Q: What are the two sequences?

A: The target is the bacterial UPF0235 protein E6K71_10640: MRLKLRVTPKSRADEIVGMREDGALHVRVSAAPESGKANDAVIRLLRQVLGLPGSAVRLKAGASSRDKWVELDGIDAAELTRRLGTDRT

The starting binder is a 123-residue nanobody: QVQLVESGGGLVQAGGSLRLSCAASGFTFIPLAMGWYRQAPGKEREFVAAIRIAGGTTYYADSVKGRFTISRDNAKNTVYLQMNSLKPEDTAVYYCAVGGIGRSPSEIRFHYWGQGTQVTVSS

Here is the predicted structure of the unmutated complex.
Amino acid sequence: MRLKLRVTPKSRADEIVGMREDGALHVRVSAAPESGKANDAVIRLLRQVLGLPGSAVRLKAGASSRDKWVELDGIDAAELTRRLGTDRT
Amino acid sequence: QVQLVESGGGLVQAGGSLRLSCAASGFTFIPLAMGWYRQAPGKEREFVAAIRIAGGTTYYADSVKGRFTISRDNAKNTVYLQMNSLKPEDTAVYYCAVGGIGRSPSEIRFHYWGQGTQVTVSS
Repeated sequence: MRLKLRVTPKSRADEIVGMREDGALHVRVSAAPESGKANDAVIRLLRQVLGLPGSAVRLKAGASSRDKWVELDGIDAAELTRRLGTDRT
Repeated sequence: QVQLVESGGGLVQAGGSLRLSCAASGFTFIPLAMGWYRQAPGKEREFVAAIRIAGGTTYYADSVKGRFTISRDNAKNTVYLQMNSLKPEDTAVYYCAVGGIGRSPSEIRFHYWGQGTQVTVSS
């Protein structure tokens, strides 16, 4: 599935803080926005929270923007919402 | 612009019940976790209960398990705390909190707090 992100860099921690009604996520990362470090932190956070392998999370658009798009393999919108709502996966 | 508004506090006798509400506004998103903390006079603020979005996983401090129930209306960005079998030691200011999910799926970090609502339980 394709997922829209709003990313806030230079935060105190890496975390997913909210979800819009359309399924877009608000994400905070501690990394600075330059040199791809924020992008790497976002990808790692999504992998860890959603329980996906590294190849299943790919940045598709917005590499230099706070508004980003990622591709998630092996997960649909209903499963995304379910995994955000539980602590077992 | 972000605002958390608690309500439902008050004075109640031991054994009684209260229901607290917390309405979240000014967020451009639905928060992934909401919860309640409390602070009694002269004591440190302590965790009471939390709930996660969608799946509804709930967490409780041992001191309130079986007596308090947290619930959430995601459409209204509102969280509720049903407090039953109240004891004088439950007397505190109760704070609503909003947080996110960190790198561990079980990790909730609270970043926004309301101004609190007073709960007083008389013997």

Numbering runs sequentially along each chain, without an antibody scheme. All structures and binding effects here are computed, not measured.

Q: Where does the nanobody sit?

A: It covers the target's E15–R20 strand, nearby helices and the loop around D87. Binder I30 and L32 in CDR1 and I101 in CDR3 form backbone hydrogen bonds with target M19, V17 and I16, respectively. In CDR2, binder R52, T57 and Y59 hydrogen-bond to the target's L84–D87 stretch.

Q: What does R103P do in CDR3?

A: The modelled interaction stays about the same. Arginine lies against target D14 and Q48, near the like-charged R44; proline touches L45 and Q48. Relief of repulsion may offset the lost contact. The start remains the running best.

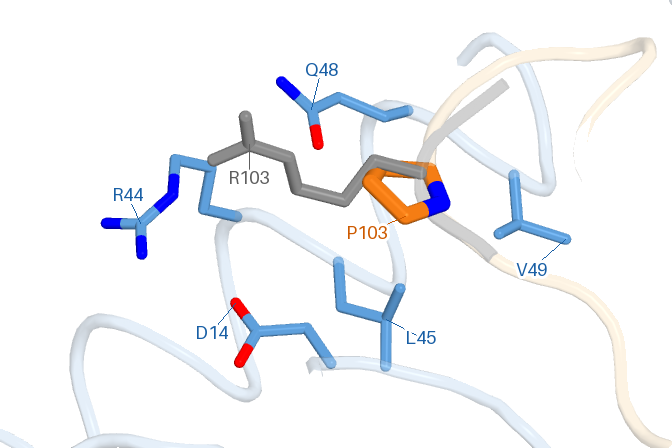
R103P near target D14, R44, L45 and Q48, with the old side chain gray, the new one orange and target residues blue. These views use one predicted model apiece and draw its polar contacts as dashes; the description keeps to bonds found in a majority of the models.

Q: And A54N, in CDR2?

A: The modelled interaction gets stronger, making this the running best. Alanine touches target T81, whereas asparagine rests against G85, and binder I101 loses contact with target V49. A polar side chain may suit this helix end, but no new hydrogen bond explains the gain.

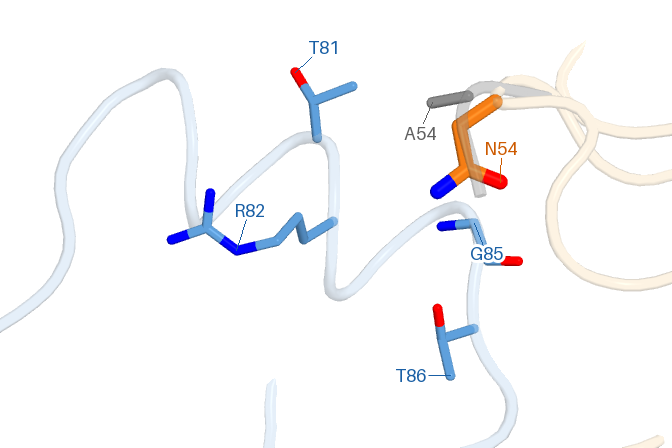
A54N beside target T81, R82, G85 and T86.

Q: What about F29Q in CDR1?

A: Predicted binding hardly changes, so phenylalanine stays. Its ring covers target V17 through R20 and H26. Glutamine gives up V17 and M19 but hydrogen-bonds to H26, perhaps in compensation. Binder T57 also loses its bond to target G85.

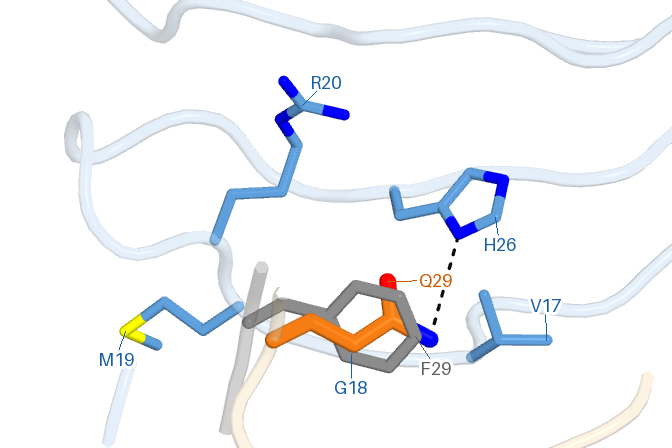
F29Q with target V17–R20 and H26.

Q: How does T57L fare?

A: The modelled interaction holds level, and the mutation is dropped. Threonine hydrogen-bonds to the backbone of target G85. Leucine bonds there through its own backbone and touches T86 and D87, so the hydroxyl seems dispensable.

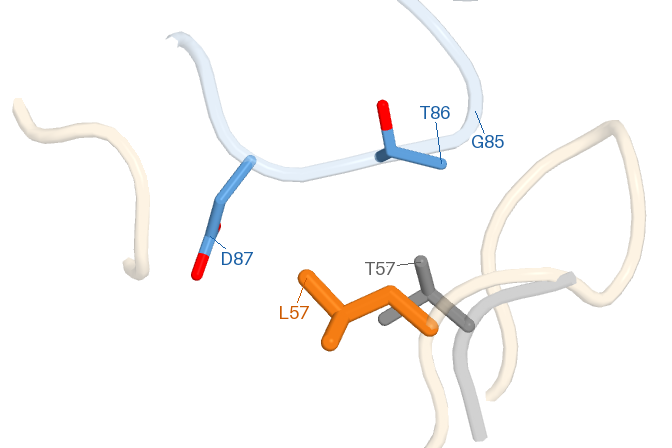
T57L next to target G85, T86 and D87.

Q: What comes of H111R in CDR3?

A: There is no clear predicted change, and histidine is retained. Its hydrogen bond to target E15 becomes a salt bridge, but the arginine also lies against target R28. Attraction and repulsion may cancel.

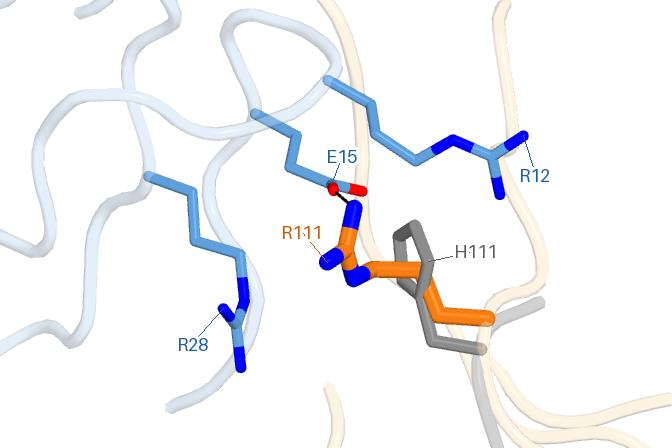
H111R among target R12, E15 and R28.

Q: And G102T, in the same loop?

A: The modelled interaction is much as before. Like glycine, threonine only grazes target D14, E15, L45 and V49, although binder I101 regains its V49 contact. The running best stands.

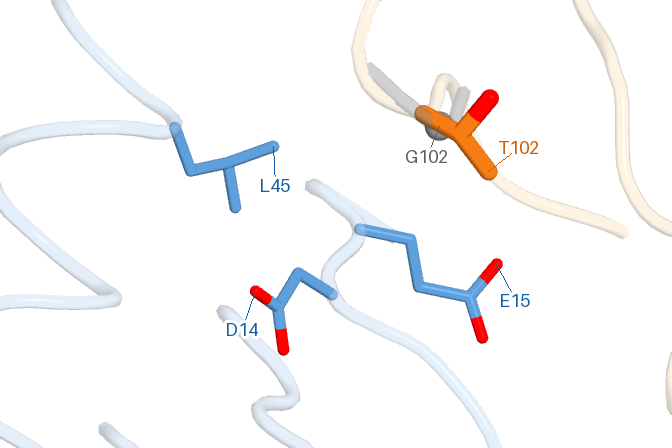
G102T near target D14, E15 and L45.

Q: What about G102P?

A: Predicted strength is essentially unchanged, so proline is left out. It skims the same residues, suggesting that glycine's flexibility is unnecessary here. Binder I101 again reaches target V49, while binder T57 trades its bond to target G85 for contact with D87.

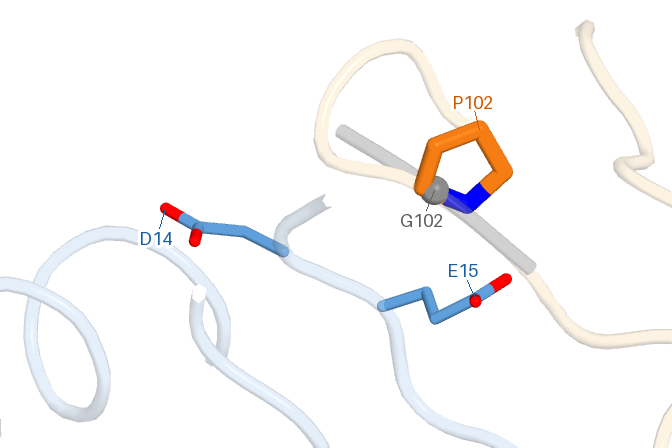
G102P beside target D14 and E15.

Q: What happens with G100Y?

A: The modelled interaction gets weaker, and glycine stays. It only brushes target E15, I16 and V17, whereas tyrosine presses against E15, V17 and R28. Binder R109 leaves target A13 for a salt bridge with E15, and binder F29 loses target M19. The bulky ring may disturb the fit along the strand.

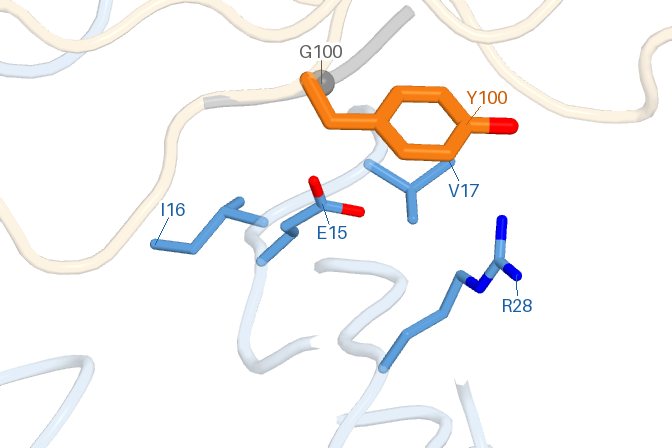
G100Y with target E15, I16, V17 and R28.

Q: How does G102D compare?

A: It comes out about even in the predictions and is set aside. Aspartate turns glycine's glancing contacts into packing against target E15, despite their shared charge. Binder R52 and I101 pick up target D87 and V49, respectively.

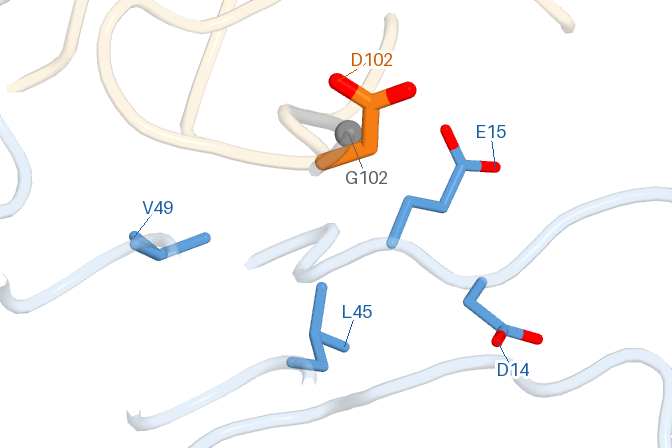
G102D among target D14, E15, L45 and V49.

Q: What does F29Y do?

A: It strengthens the modelled interaction and joins A54N in the running best. Tyrosine keeps phenylalanine's contacts with target V17, G18, M19 and H26, though not R20. Its hydroxyl may suit the polar surroundings, but the contacts leave the gain unexplained.

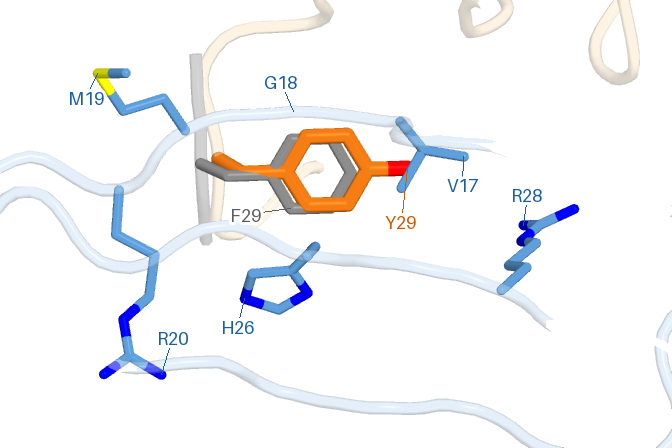
F29Y over target V17–R20, H26 and R28.

Q: And Y29N?

A: The modelled interaction gets much weaker, so tyrosine remains. Asparagine touches target G18, M19 and R20 but loses V17 and H26. It may be too short to replace a ring, whereas the longer glutamine still reaches H26. New contacts from binder I53 to target M19 and binder S106 to target D87 do not rescue it.

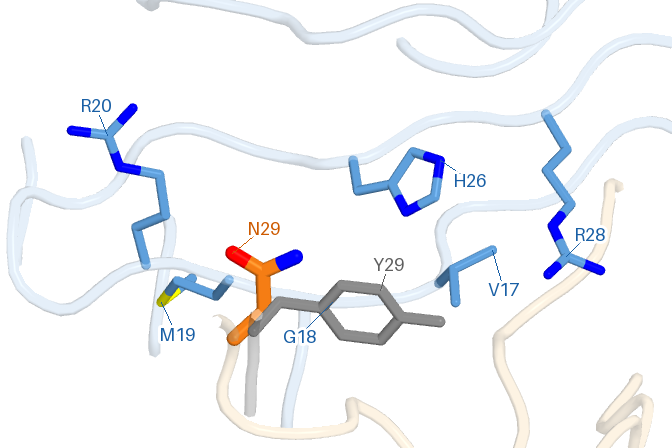
Y29N against target V17–R20, H26 and R28.

Q: What about Y59I in CDR2?

A: Little changes in predicted binding, and the mutation is not kept. Tyrosine hydrogen-bonds to target D87, while isoleucine makes no lasting contact. That bond apparently contributes little.

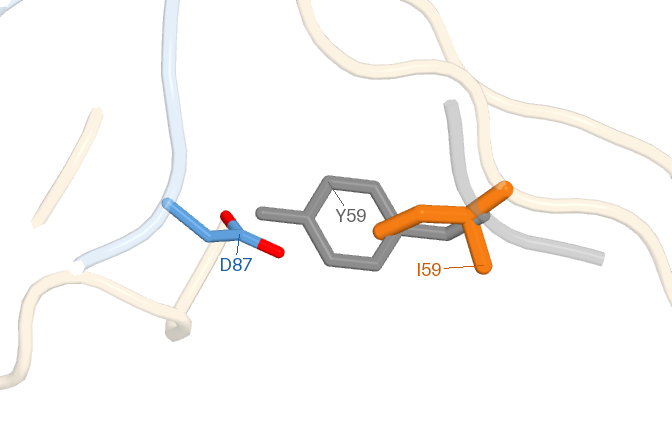
Y59I near target D87.

Q: How do Y29F, N54A and H111Y fare together?

A: They greatly weaken the modelled interaction and are discarded. Phenylalanine covers tyrosine's patch plus target R20, and position 54 still only grazes the target. Y111 abandons target E15 for V17, bonding to its backbone, while binder L32 loses its own backbone bond there. Binder T57 also loses its bond to target D87. Competition for V17 is plausible, but both earlier gains are undone too, so blame cannot be assigned.

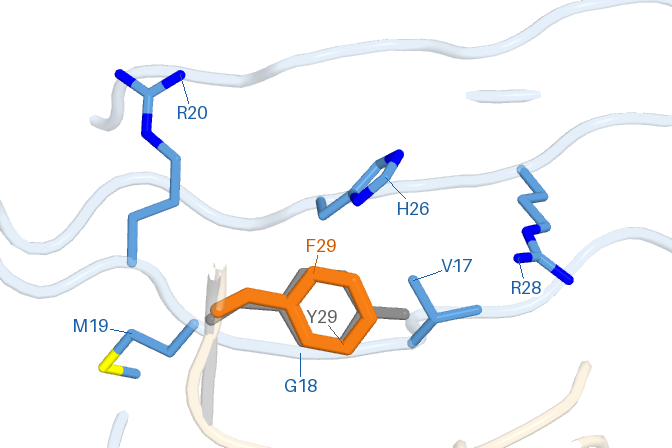
Y29F, one of this design's mutations, with target V17–R20, H26 and R28.

Q: And Y29P, L32I and R103S?

A: The modelled interaction is far weaker, leaving the running best in place. Proline loses tyrosine's contact with target V17 while adding R20. Isoleucine keeps the backbone bond to V17 but no longer reaches target L84, and serine only brushes target Q48, where arginine packs. Reduced hydrophobic contact may matter, though no mutation is isolated.

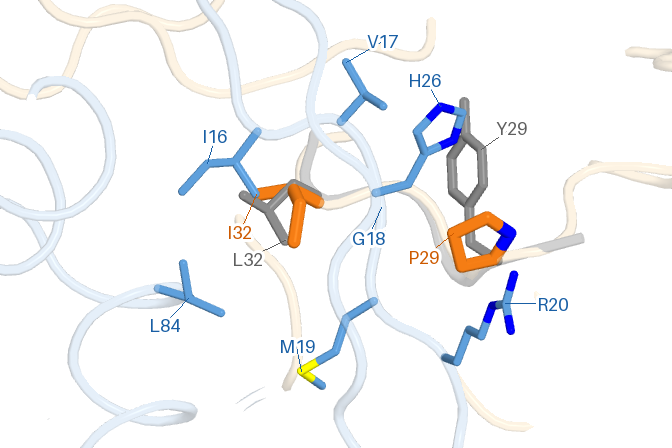
L32I and Y29P along target I16–R20, H26 and L84.

Q: What does I30F do in CDR1?

A: Predicted binding stays level, and isoleucine is kept. Both residues bond backbone to backbone with target M19. The ring adds contact with target R20 and E21, to no evident benefit.

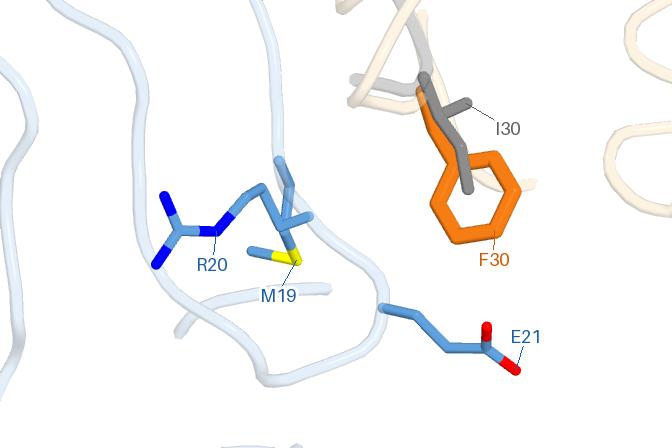
I30F beside target M19, R20 and E21.

Q: And I30M?

A: The modelled interaction barely moves, so the running best holds. Methionine preserves the bond to target M19, which uses only backbone atoms, and adds nothing.

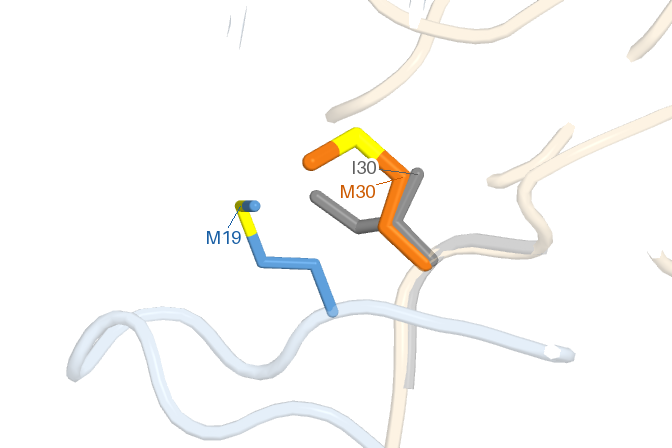
I30M next to target M19.

Q: What comes of I30T, S104R and S106G?

A: The modelled interaction gets much stronger, and all three enter the running best. T30 keeps the bond to target M19, and position 104 has no stable contact before or after. Where serine only grazes target D87, G106 hydrogen-bonds to it through its backbone. Binder R103 gains target L45, while binder R52 loses its bond to target T86. Glycine may let CDR3 settle closer, but no single mutation can be credited.

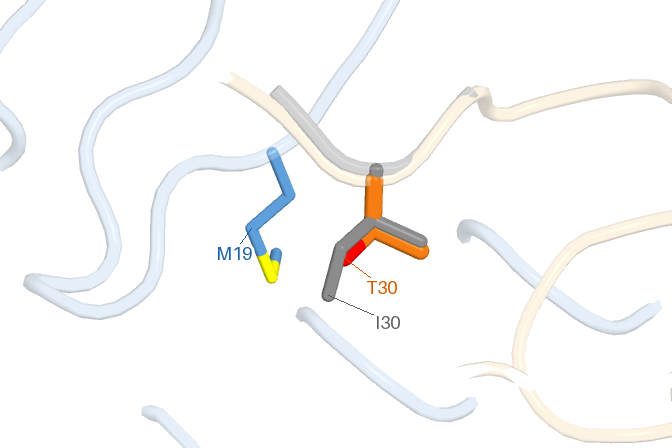
I30T, one of this design's mutations, beside target M19.

Q: What about Y29F, G100P and P105Y?

A: The modelled interaction becomes far weaker, and none is carried forward. Beforehand, Y29 covers target V17–R20 and H26, G100 skims target E15–V17, and P105 touches target T89. Afterwards the nanobody has no reliable predicted placement, so new contacts cannot be described. Moving a proline within CDR3 could reshape it, but that is conjecture.

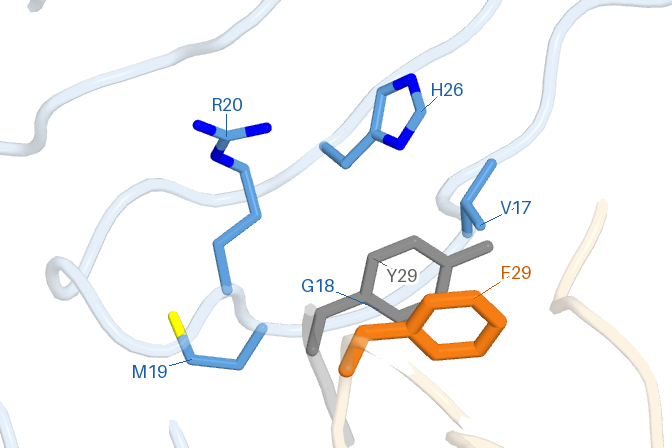
Y29F, one of this design's mutations, with target V17–R20 and H26.

Q: Which design is best overall?

A: The one carrying F29Y, I30T, A54N, S104R and S106G. Its interface is confidently modelled, and its predicted binding is much stronger than the start's.

Its sequence is: QVQLVESGGGLVQAGGSLRLSCAASGFTYTPLAMGWYRQAPGKEREFVAAIRINGGTTYYADSVKGRFTISRDNAKNTVYLQMNSLKPEDTAVYYCAVGGIGRRPGEIRFHYWGQGTQVTVSS

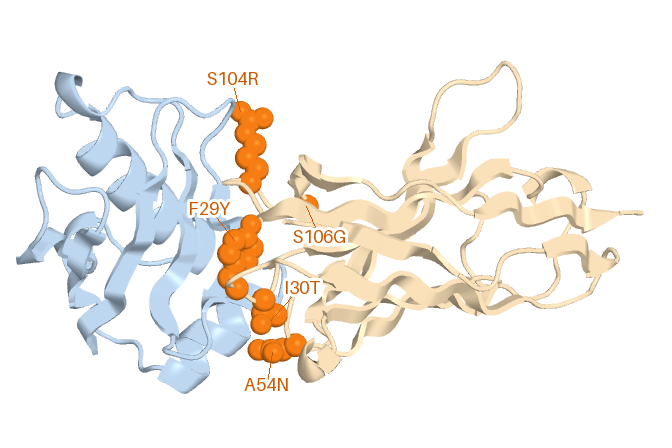
The final complex, with the target pale blue, the binder pale orange and the side chains that differ from the start as orange spheres.

Q: What does this target want from a binder?

A: The predictions favor backbone pairing with target I16, V17 and M19 through binder positions 101, 32 and 30. Around that, they favor tyrosine at 29 over target V17–R20 and H26, and asparagine over alanine at 54. The best design also has leucine at 32 reaching target L84, and polar H111 bonding to target E15. Binder R52, T57, Y59 and G106 surround target D87 with a salt bridge and hydrogen bonds, with G106 supported only alongside T30 and R104.

Binder positions 30 and 102 appear tolerant, and 57, 59 and 103 each accept the single replacement tried. The predictions argue against short asparagine at 29 and a bulky ring at 100, and suggest caution with combinations that disturb contacts at target V17 and L84. Extra contacts alone often bring no predicted gain.